The target was a phage-related protein from Pseudomonadota, or possibly one domain of it. Its binding site was a largely helical surface, bordered by a strand and loops, where hydrophobic side chains lay among charged and polar ones.

Target sequence: MKRIEFRGTALVDLRDFPQSIKRDAGFQLDKVQNGLPPDDFKPMKTIGAGVVELRVRDESGAFRVVYVAKFESAIYLLHCFQKKTPKGRQA

Starting nanobody (VHH) sequence: QVQLQESGGGLVQAGGSLRLSCTTSGFTSGINNMSWFRQAPGEEREFVGAIISIVDFTDYADSVKGRFTISRDNAKNTFYLQMNSLKTEDTAVYYCAKLRNGRGFRNPEGYMYWGQGTQVTVSS

Predicted complex (target, then binder):
């Protein structure tokens, strides 16, 4: 299982997510640490090789965790945010 | 290959404290999530609490909130259940468990990996 290294404000932003989003993201990141793909993700090839956008949502909105996991030493968690455009969101 | 082993159970007076340990093996770098369940004789397994340490998430059954705390030792692949202000109704076999896929974490039927359990007996 790889450790996670946080860059910029990613740790603070992730821990500020709603409780249900933190739970779901936490379980998905555990899978990634153990070499398994998350359930819902998008490769971000235009940002860089091996960059992935983990996708999590609930009734409060759609949330994203951007990471790179191609390195042996660690998973680098680059950016965490809520999408400001509610496309696909359902209240 | 994956193994979970509880320890630290025993006999304690009501109002006392006890700390259980769950040691994991078969994972290369340790585990960031763990759940605790308990089972009294003739009862179904009951959710006690869960932790996902990387996102700073914890959740506890109402019956133990404020009295029990789950934590993790990063260096040793060990999870702890600190039990304070123990009551006789806390008497049970305590199990640690790891959820396979992250859904239904309060439901014991969704869990793939279980320890053998450790007995906690709270006397009045």
């Amino acid at each position: 299982m790889k450790r996670i290294e946080f860059r910029g404000t990613a740790l603070v932003d992730l821990r500020d997510f709603p409780q249900s989003i933190k739970r779901d993201a936490g379980f998905q990141l555990d899978k990634v640490q153990n070499g398994l793909p998350p359930d819902d993700f998008k490769p971000m090839k235009t940002i860089g090789a091996g960059v992935v956008e983990l996708r999590v949502r609930d009734e409060s909105g759609a949330f994203r965790v951007v990471y790179v996991a191609k390195f042996e030493s660690a998973i680098y968690l680059l950016h965490c945010f809520q999408k400001k455009t509610p496309k696909g969101r359902q209240a | 290959q994956v193994q979970l082993q509880e320890s630290g159970g025993g006999l304690v007076q009501a109002g006392g404290s006890l700390r259980l340990s769950c040691t994991t093996s078969g994972f290369t770098s340790g585990i960031n999530n763990m759940s605790w369940f308990r089972q009294a004789p003739g009862e179904e397994r009951e959710f006690v609490g869960a932790i996902i340490s990387i996102v700073d998430f914890t959740d506890y059954a109402d019956s133990v909130k404020g009295r029990f705390t789950i934590s993790r030792d990063n260096a040793k692949n060990t999870f702890y259940l600190q039990m304070n202000s123990l009551k006789t109704e806390d008497t049970a076999v305590y199990y640690c468990a790891k959820l396979r896929n992250g859904r239904g974490f309060r439901n014991p039927e969704g869990y793939m990996y279980w320890g053998q359990g450790t007995q906690v007996t709270v006397s009045s």

Residues are numbered sequentially along each chain, not by an antibody scheme. All structures and effects on binding were computed, and none was tested experimentally.

At the start, the binder's CDR2 loop supplied much of the packing. Its I52 lay against target R23, G26 and F27, I54 against target I4 and F6, V55 against target L14, K22 and G26, and F57 against target Q19 and R23. In CDR3, L99 and F105 both met target F27, while K98 formed a salt bridge with target D30. CDR1 contributed hydrogen bonds, from S29 to the backbone of target M1 and from N32 to target Q33. This design was the first running best.

The first candidate combined T28S in CDR1 with L99I in CDR3, and ranked about the same. Where T28 had only grazed target M1, serine hydrogen-bonded to target Q33 and N34. Position 99 traded target F27 for D30 and N34, and binder S29 lost its hydrogen bond. Gains and losses may have cancelled, and neither swap was kept.

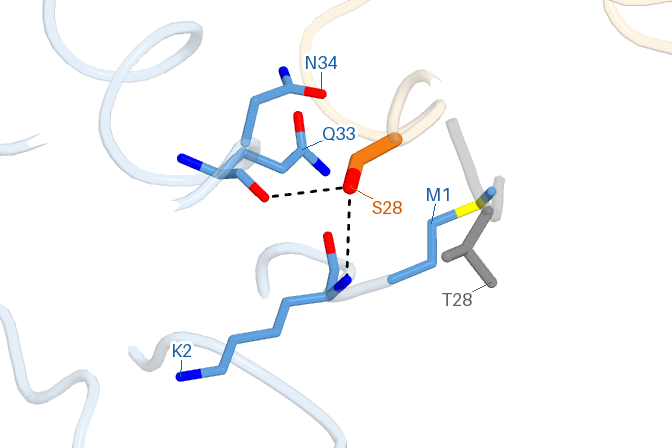
T28S near target M1, Q33 and N34, with the old binder laid onto the new pose, the old side chain gray, the new one orange and target residues blue. The close-ups each come from a single predicted structure, whose polar contacts are dashed; some don't hold up in repeat predictions, and the text doesn't count them.

With S29Q and N33D, both in CDR1, predicted affinity decreased. Glutamine preserved the hydrogen bond to target M1 and added packing there. Aspartate, however, put a negative charge close to target D30, which the neutral N33 had hardly touched. Repulsion was the likelier cause, although the swaps were not tested separately.

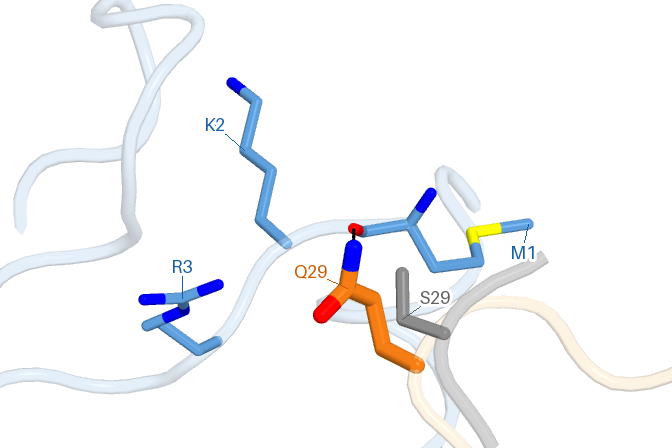
S29Q beside target M1, K2 and R3.

Pairing I52Y in CDR2 with F105V in CDR3 gave a candidate that ranked far lower. Both original side chains had rested on target R23 and F27, and I52 also covered target G26. No reliable pose emerged. Glycine lets a partner approach a helix closely, so tyrosine may have been too large for the space that isoleucine filled.

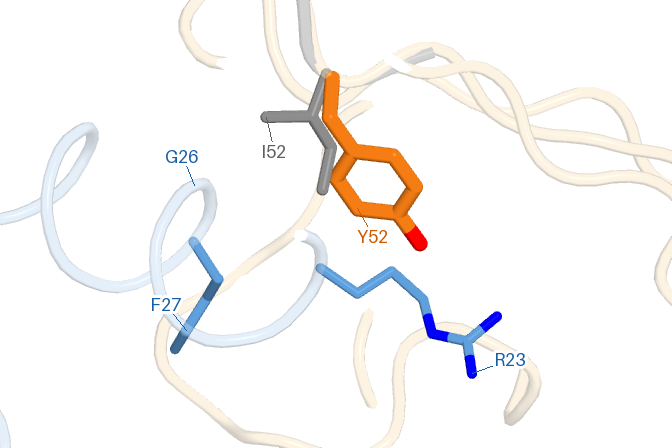
I52Y with target R23, G26 and F27.

S29F in CDR1 and G102W in CDR3 left predicted affinity essentially unchanged. Phenylalanine gave up the hydrogen bond to target M1. Tryptophan spread across target R23, D24 and F27, where glycine had scarcely reached F27. The added packing may only have offset the loss, and the starting design remained the running best.

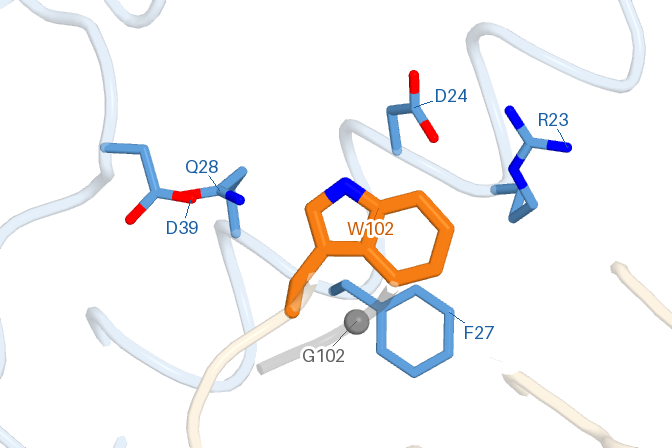
G102W among target residues including R23, D24 and F27.

When S29F was combined with F57N in CDR2, the modelled interaction became much weaker. The binder could not be placed with confidence. Since S29F had been tolerated in the previous candidate, suspicion fell on removing the ring that lay against target Q19 and R23. Long polar side chains have carbon stems on which an aromatic ring can rest, and asparagine offers little such surface.

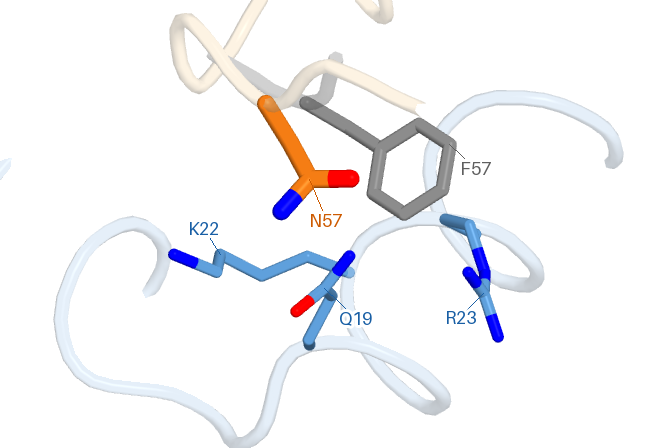
F57N next to target Q19, K22 and R23.

The next candidate changed each loop, with N33D, V55I and G102P, and ranked far worse. It gave no dependable pose to explain why. Aspartate may again have repelled target D30, isoleucine may have crowded valine's place among target L14, K22 and G26, and proline may have restricted the CDR3 backbone.

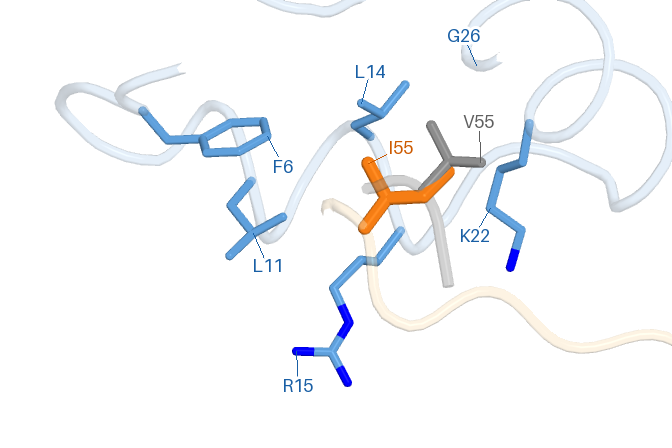
V55I amid target residues including L14, K22 and G26.

Predicted affinity was much lower with G30M in CDR1 plus I54D and V55Y in CDR2. Binder G30 had been marginal to the interface, but I54 and V55 had covered hydrophobic target residues, including I4, F6 and L14. Burying a charge and a bulky ring there would probably be costly, though the new pose was too uncertain to show this.

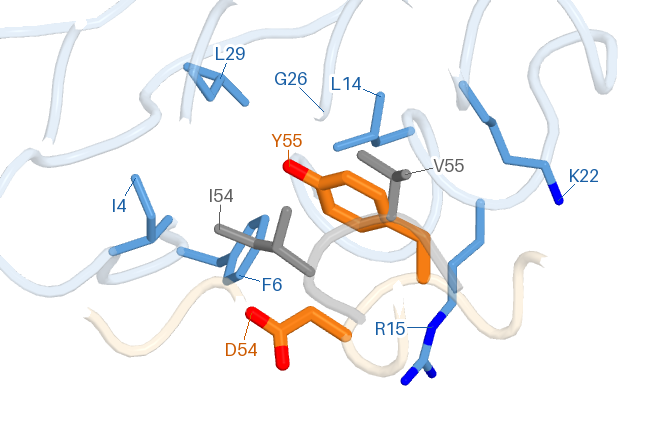
V55Y and I54D with target residues including I4, F6, L14 and K22.

F57D together with G102V ranked lower. Aspartate replaced the ring's packing with a hydrogen bond to target Q19 and a salt bridge to target K22, while valine reached target D24. The binder shifted, gaining some contacts but losing the packing of V55 on target G26 and of D56 on target R15. As with F57N, the result suggested that a small polar group was a poor substitute for the ring, even when it found partners.

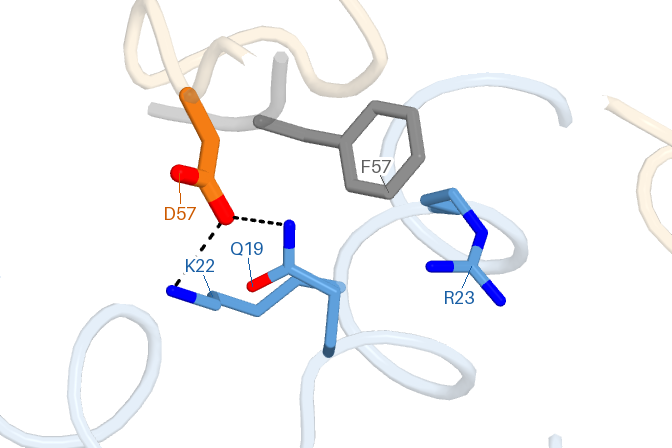
F57D facing target Q19, K22 and R23.

Tyrosines in CDR1 and CDR2, N32Y and F57Y, made no real difference to the ranking. Position 32 exchanged its hydrogen bond to target Q33 for one to the backbone of target I4, and leaned on both residues. Y57 covered target Q19 and R23 as phenylalanine had, consistent with either ring serving there.

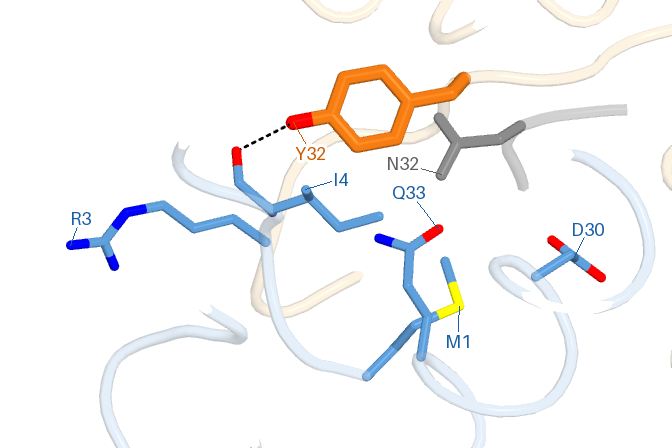
N32Y near target R3, I4 and Q33.

The modelled interaction held steady with N33S and F105V. Serine, like asparagine, only brushed target D30, and valine kept the packing on target R23 and F27. Neither swap was retained, but this tolerance for valine pointed to I52Y as the probable problem in the earlier pairing with F105V.

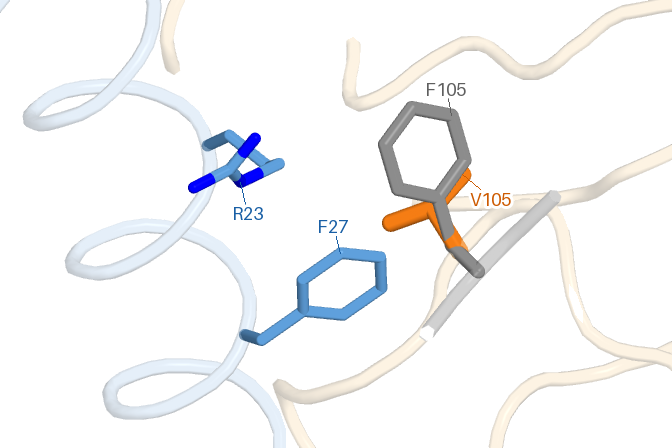
F105V beside target R23 and F27.

M34I in CDR1 and L99P in CDR3 increased predicted affinity, and this candidate became the running best. The contacts did not explain the gain: position 34 had no consistent contact with the target before or after, and proline met target F27 as leucine had. Altered packing within the nanobody or a stiffer CDR3 might have helped.

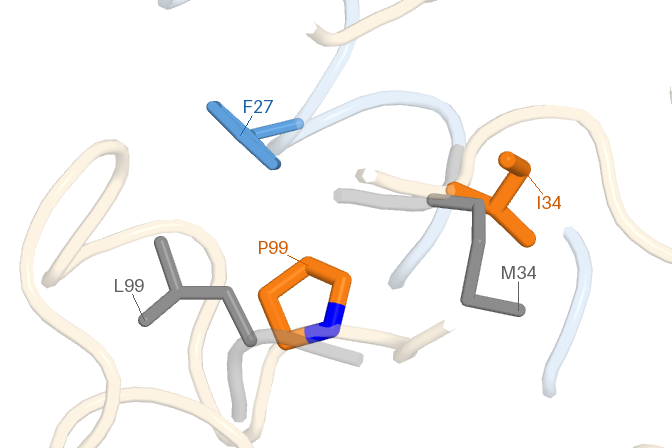
L99P and M34I, shown with target F27.

Adding S29E, N33P and G102V made the modelled interaction much stronger, and all three were carried into the new running best. Binder N33 and G102 had been at the limit of contact. Now P33 rested on target F27 and D30, and V102 also met target F27. Position 29 gave up its bond to target M1, instead using its backbone to hydrogen-bond to target Q33 and to the backbone of target I4.

The pose also moved, bringing binder T28 onto target M1 and R3, and binder I31 onto target I4 in place of I54. Binder N32 and S53 lost their hydrogen bonds to target Q33 and R15, respectively. Fuller burial of target F27 and closer seating of CDR1 plausibly explained the gain, but no single swap could be credited.

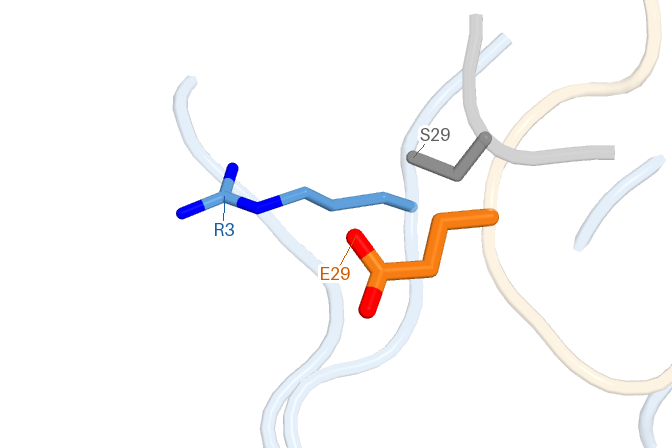
S29E near target R3, with the old binder superimposed on the new pose.

A candidate with G30L, I31D and P33V, all in CDR1, ranked far below this running best. I31 had nestled among target I4, G26, L29 and D30, whereas aspartate only skimmed target D30 and Q33. Binder E29 also lost its backbone hydrogen bonds. L30 made no lasting contact and V33 retained proline's partners, so the likeliest cause was replacing a hydrophobic anchor with an acid beside target D30.

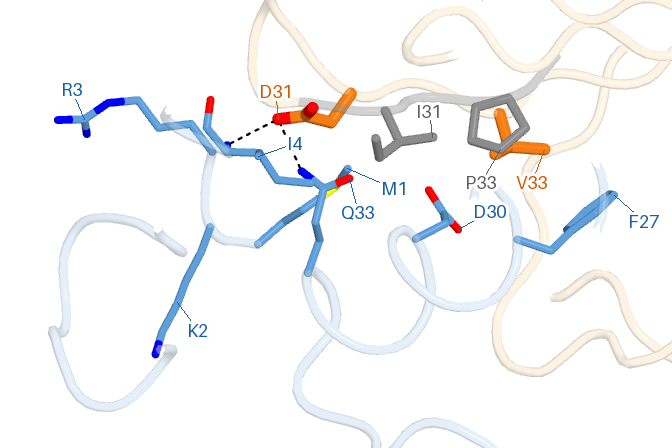
I31D and P33V with target residues including I4, F27, D30 and Q33.

After P33A, F57Y and F105K, predicted affinity decreased sharply. Y57 again preserved the packing on target Q19 and R23, but neither A33 nor K105 stayed in contact with the target. Both positions had covered target F27, and lysine may also have been repelled by target R23. In CDR1, T28 left target M1 and R3, and E29 lost its bond to target I4.

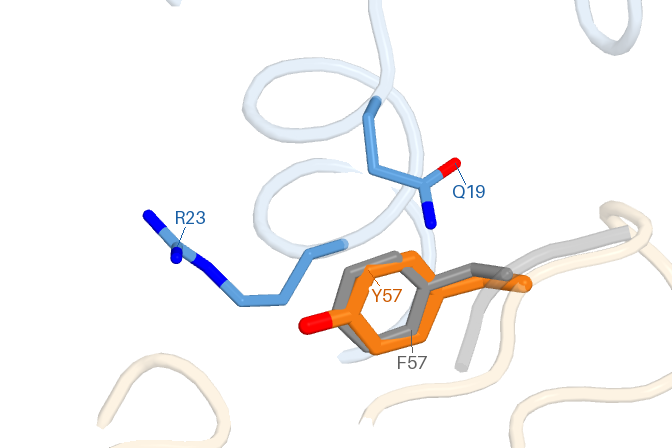
F57Y alongside target Q19 and R23.

D56G in CDR2, with P99T and F105L in CDR3, greatly weakened the modelled interaction. Glycine lost aspartate's salt bridge to target R15 and its backbone hydrogen bond to target K22. T99 no longer held target F27, and L105 just grazed target R23. The pose shifted and CDR1 loosened too, so the penalty may have been spread across all three loops.

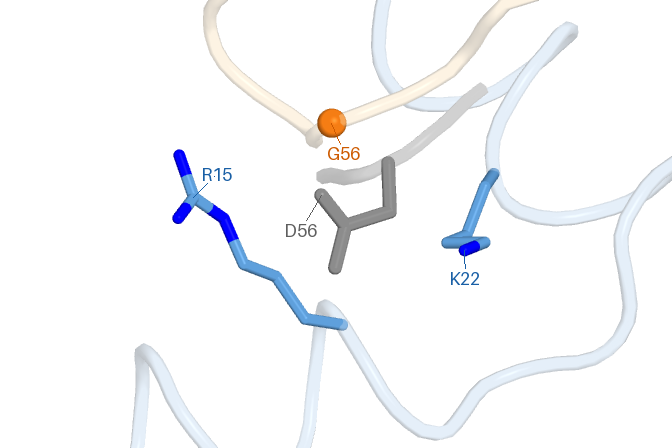
D56G near target R15 and K22.

The combination of D56Q and F105Y ranked about level with the running best and was not adopted. Glutamine lacked the salt bridge but still lay against target R15 and kept the backbone hydrogen bond to target K22. Tyrosine retained the packing on target R23 and F27. A negative charge at binder position 56 therefore seemed dispensable.

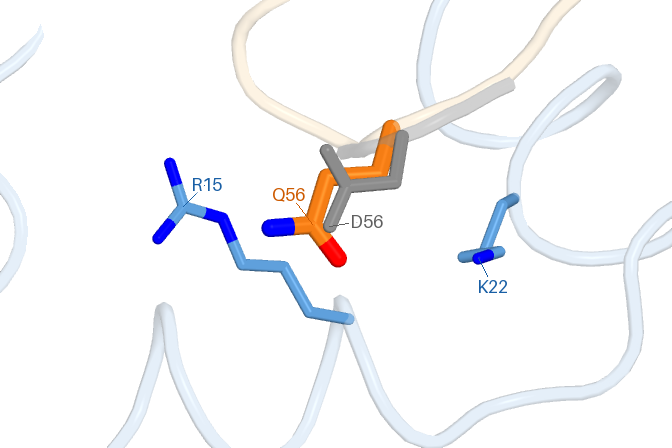
D56Q near target R15 and K22.

With I31K, I52Q and I54Y, the candidate ranked far worse. The isoleucines had formed a hydrophobic surface across CDR1 and CDR2, covering target I4, F6, L11, G26, F27 and L29. No trustworthy pose was obtained. Each position had already figured in a steep decline, supporting the inference that charged, polar or bulkier replacements suited this surface poorly.

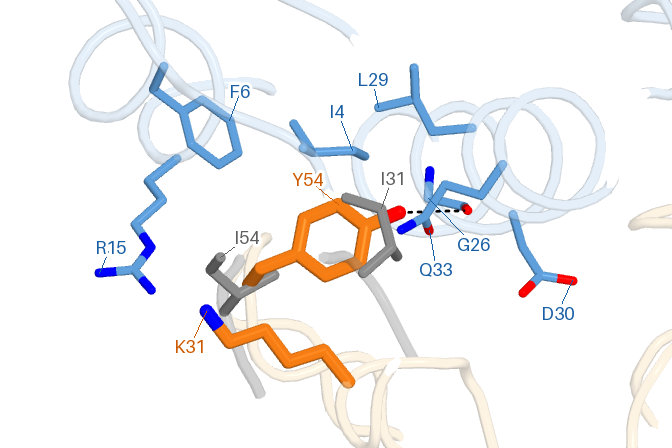
I54Y and I31K with target residues including I4, F6, L29 and D30.

E29F in CDR1 and N101W in CDR3 gave much lower predicted affinity. Phenylalanine kept the backbone hydrogen bonds to target I4 and Q33, and tryptophan added target K31 to the existing contact with target L36. Elsewhere, binder V55 lost a backbone hydrogen bond to target K22, and binder R100 lost its packing on target N34. These modest changes did not readily explain so large a drop.

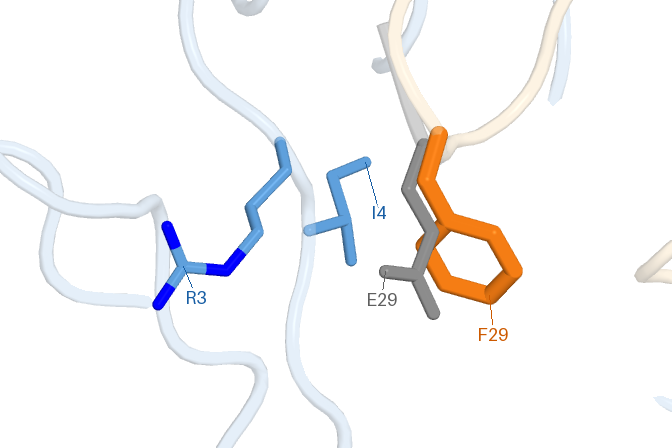
E29F beside target R3 and I4.

The best design overall carried S29E, N33P, M34I, L99P and G102V. It ranked far higher than the start, and its interface was predicted with confidence.

Final sequence: QVQLQESGGGLVQAGGSLRLSCTTSGFTEGINPISWFRQAPGEEREFVGAIISIVDFTDYADSVKGRFTISRDNAKNTFYLQMNSLKTEDTAVYYCAKPRNVRGFRNPEGYMYWGQGTQVTVSS

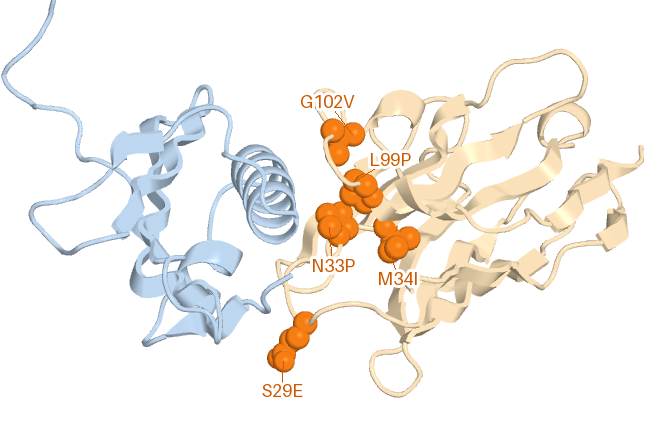
The final complex, with the target pale blue, the binder pale orange and side chains that differ from the start as orange spheres.

The predictions favored a binder that surrounded target F27 with nonpolar side chains: P33, I52, P99, V102 and F105, with tyrosine also tolerated at 105. They favored branched aliphatic residues at binder positions 31, 54 and 55, covering target I4, F6, L11, L14 and L29, and an aromatic ring at 57 against target Q19 and R23. Around this core, the preferred design used the backbone of E29 to engage target I4 and Q33, K98 to pair with target D30, and D56 to meet target R15, where glutamine also served.

The changes to avoid, judging from swaps made in groups, were acids at binder positions 31 and 33 near target D30, polar or bulky replacements at 31, 52, 54 and 55, small polar residues at 57, and swaps that uncovered target F27. Adding large aromatic residues at 29, 32, 101 or 102 brought no predicted benefit, even when they made new contacts.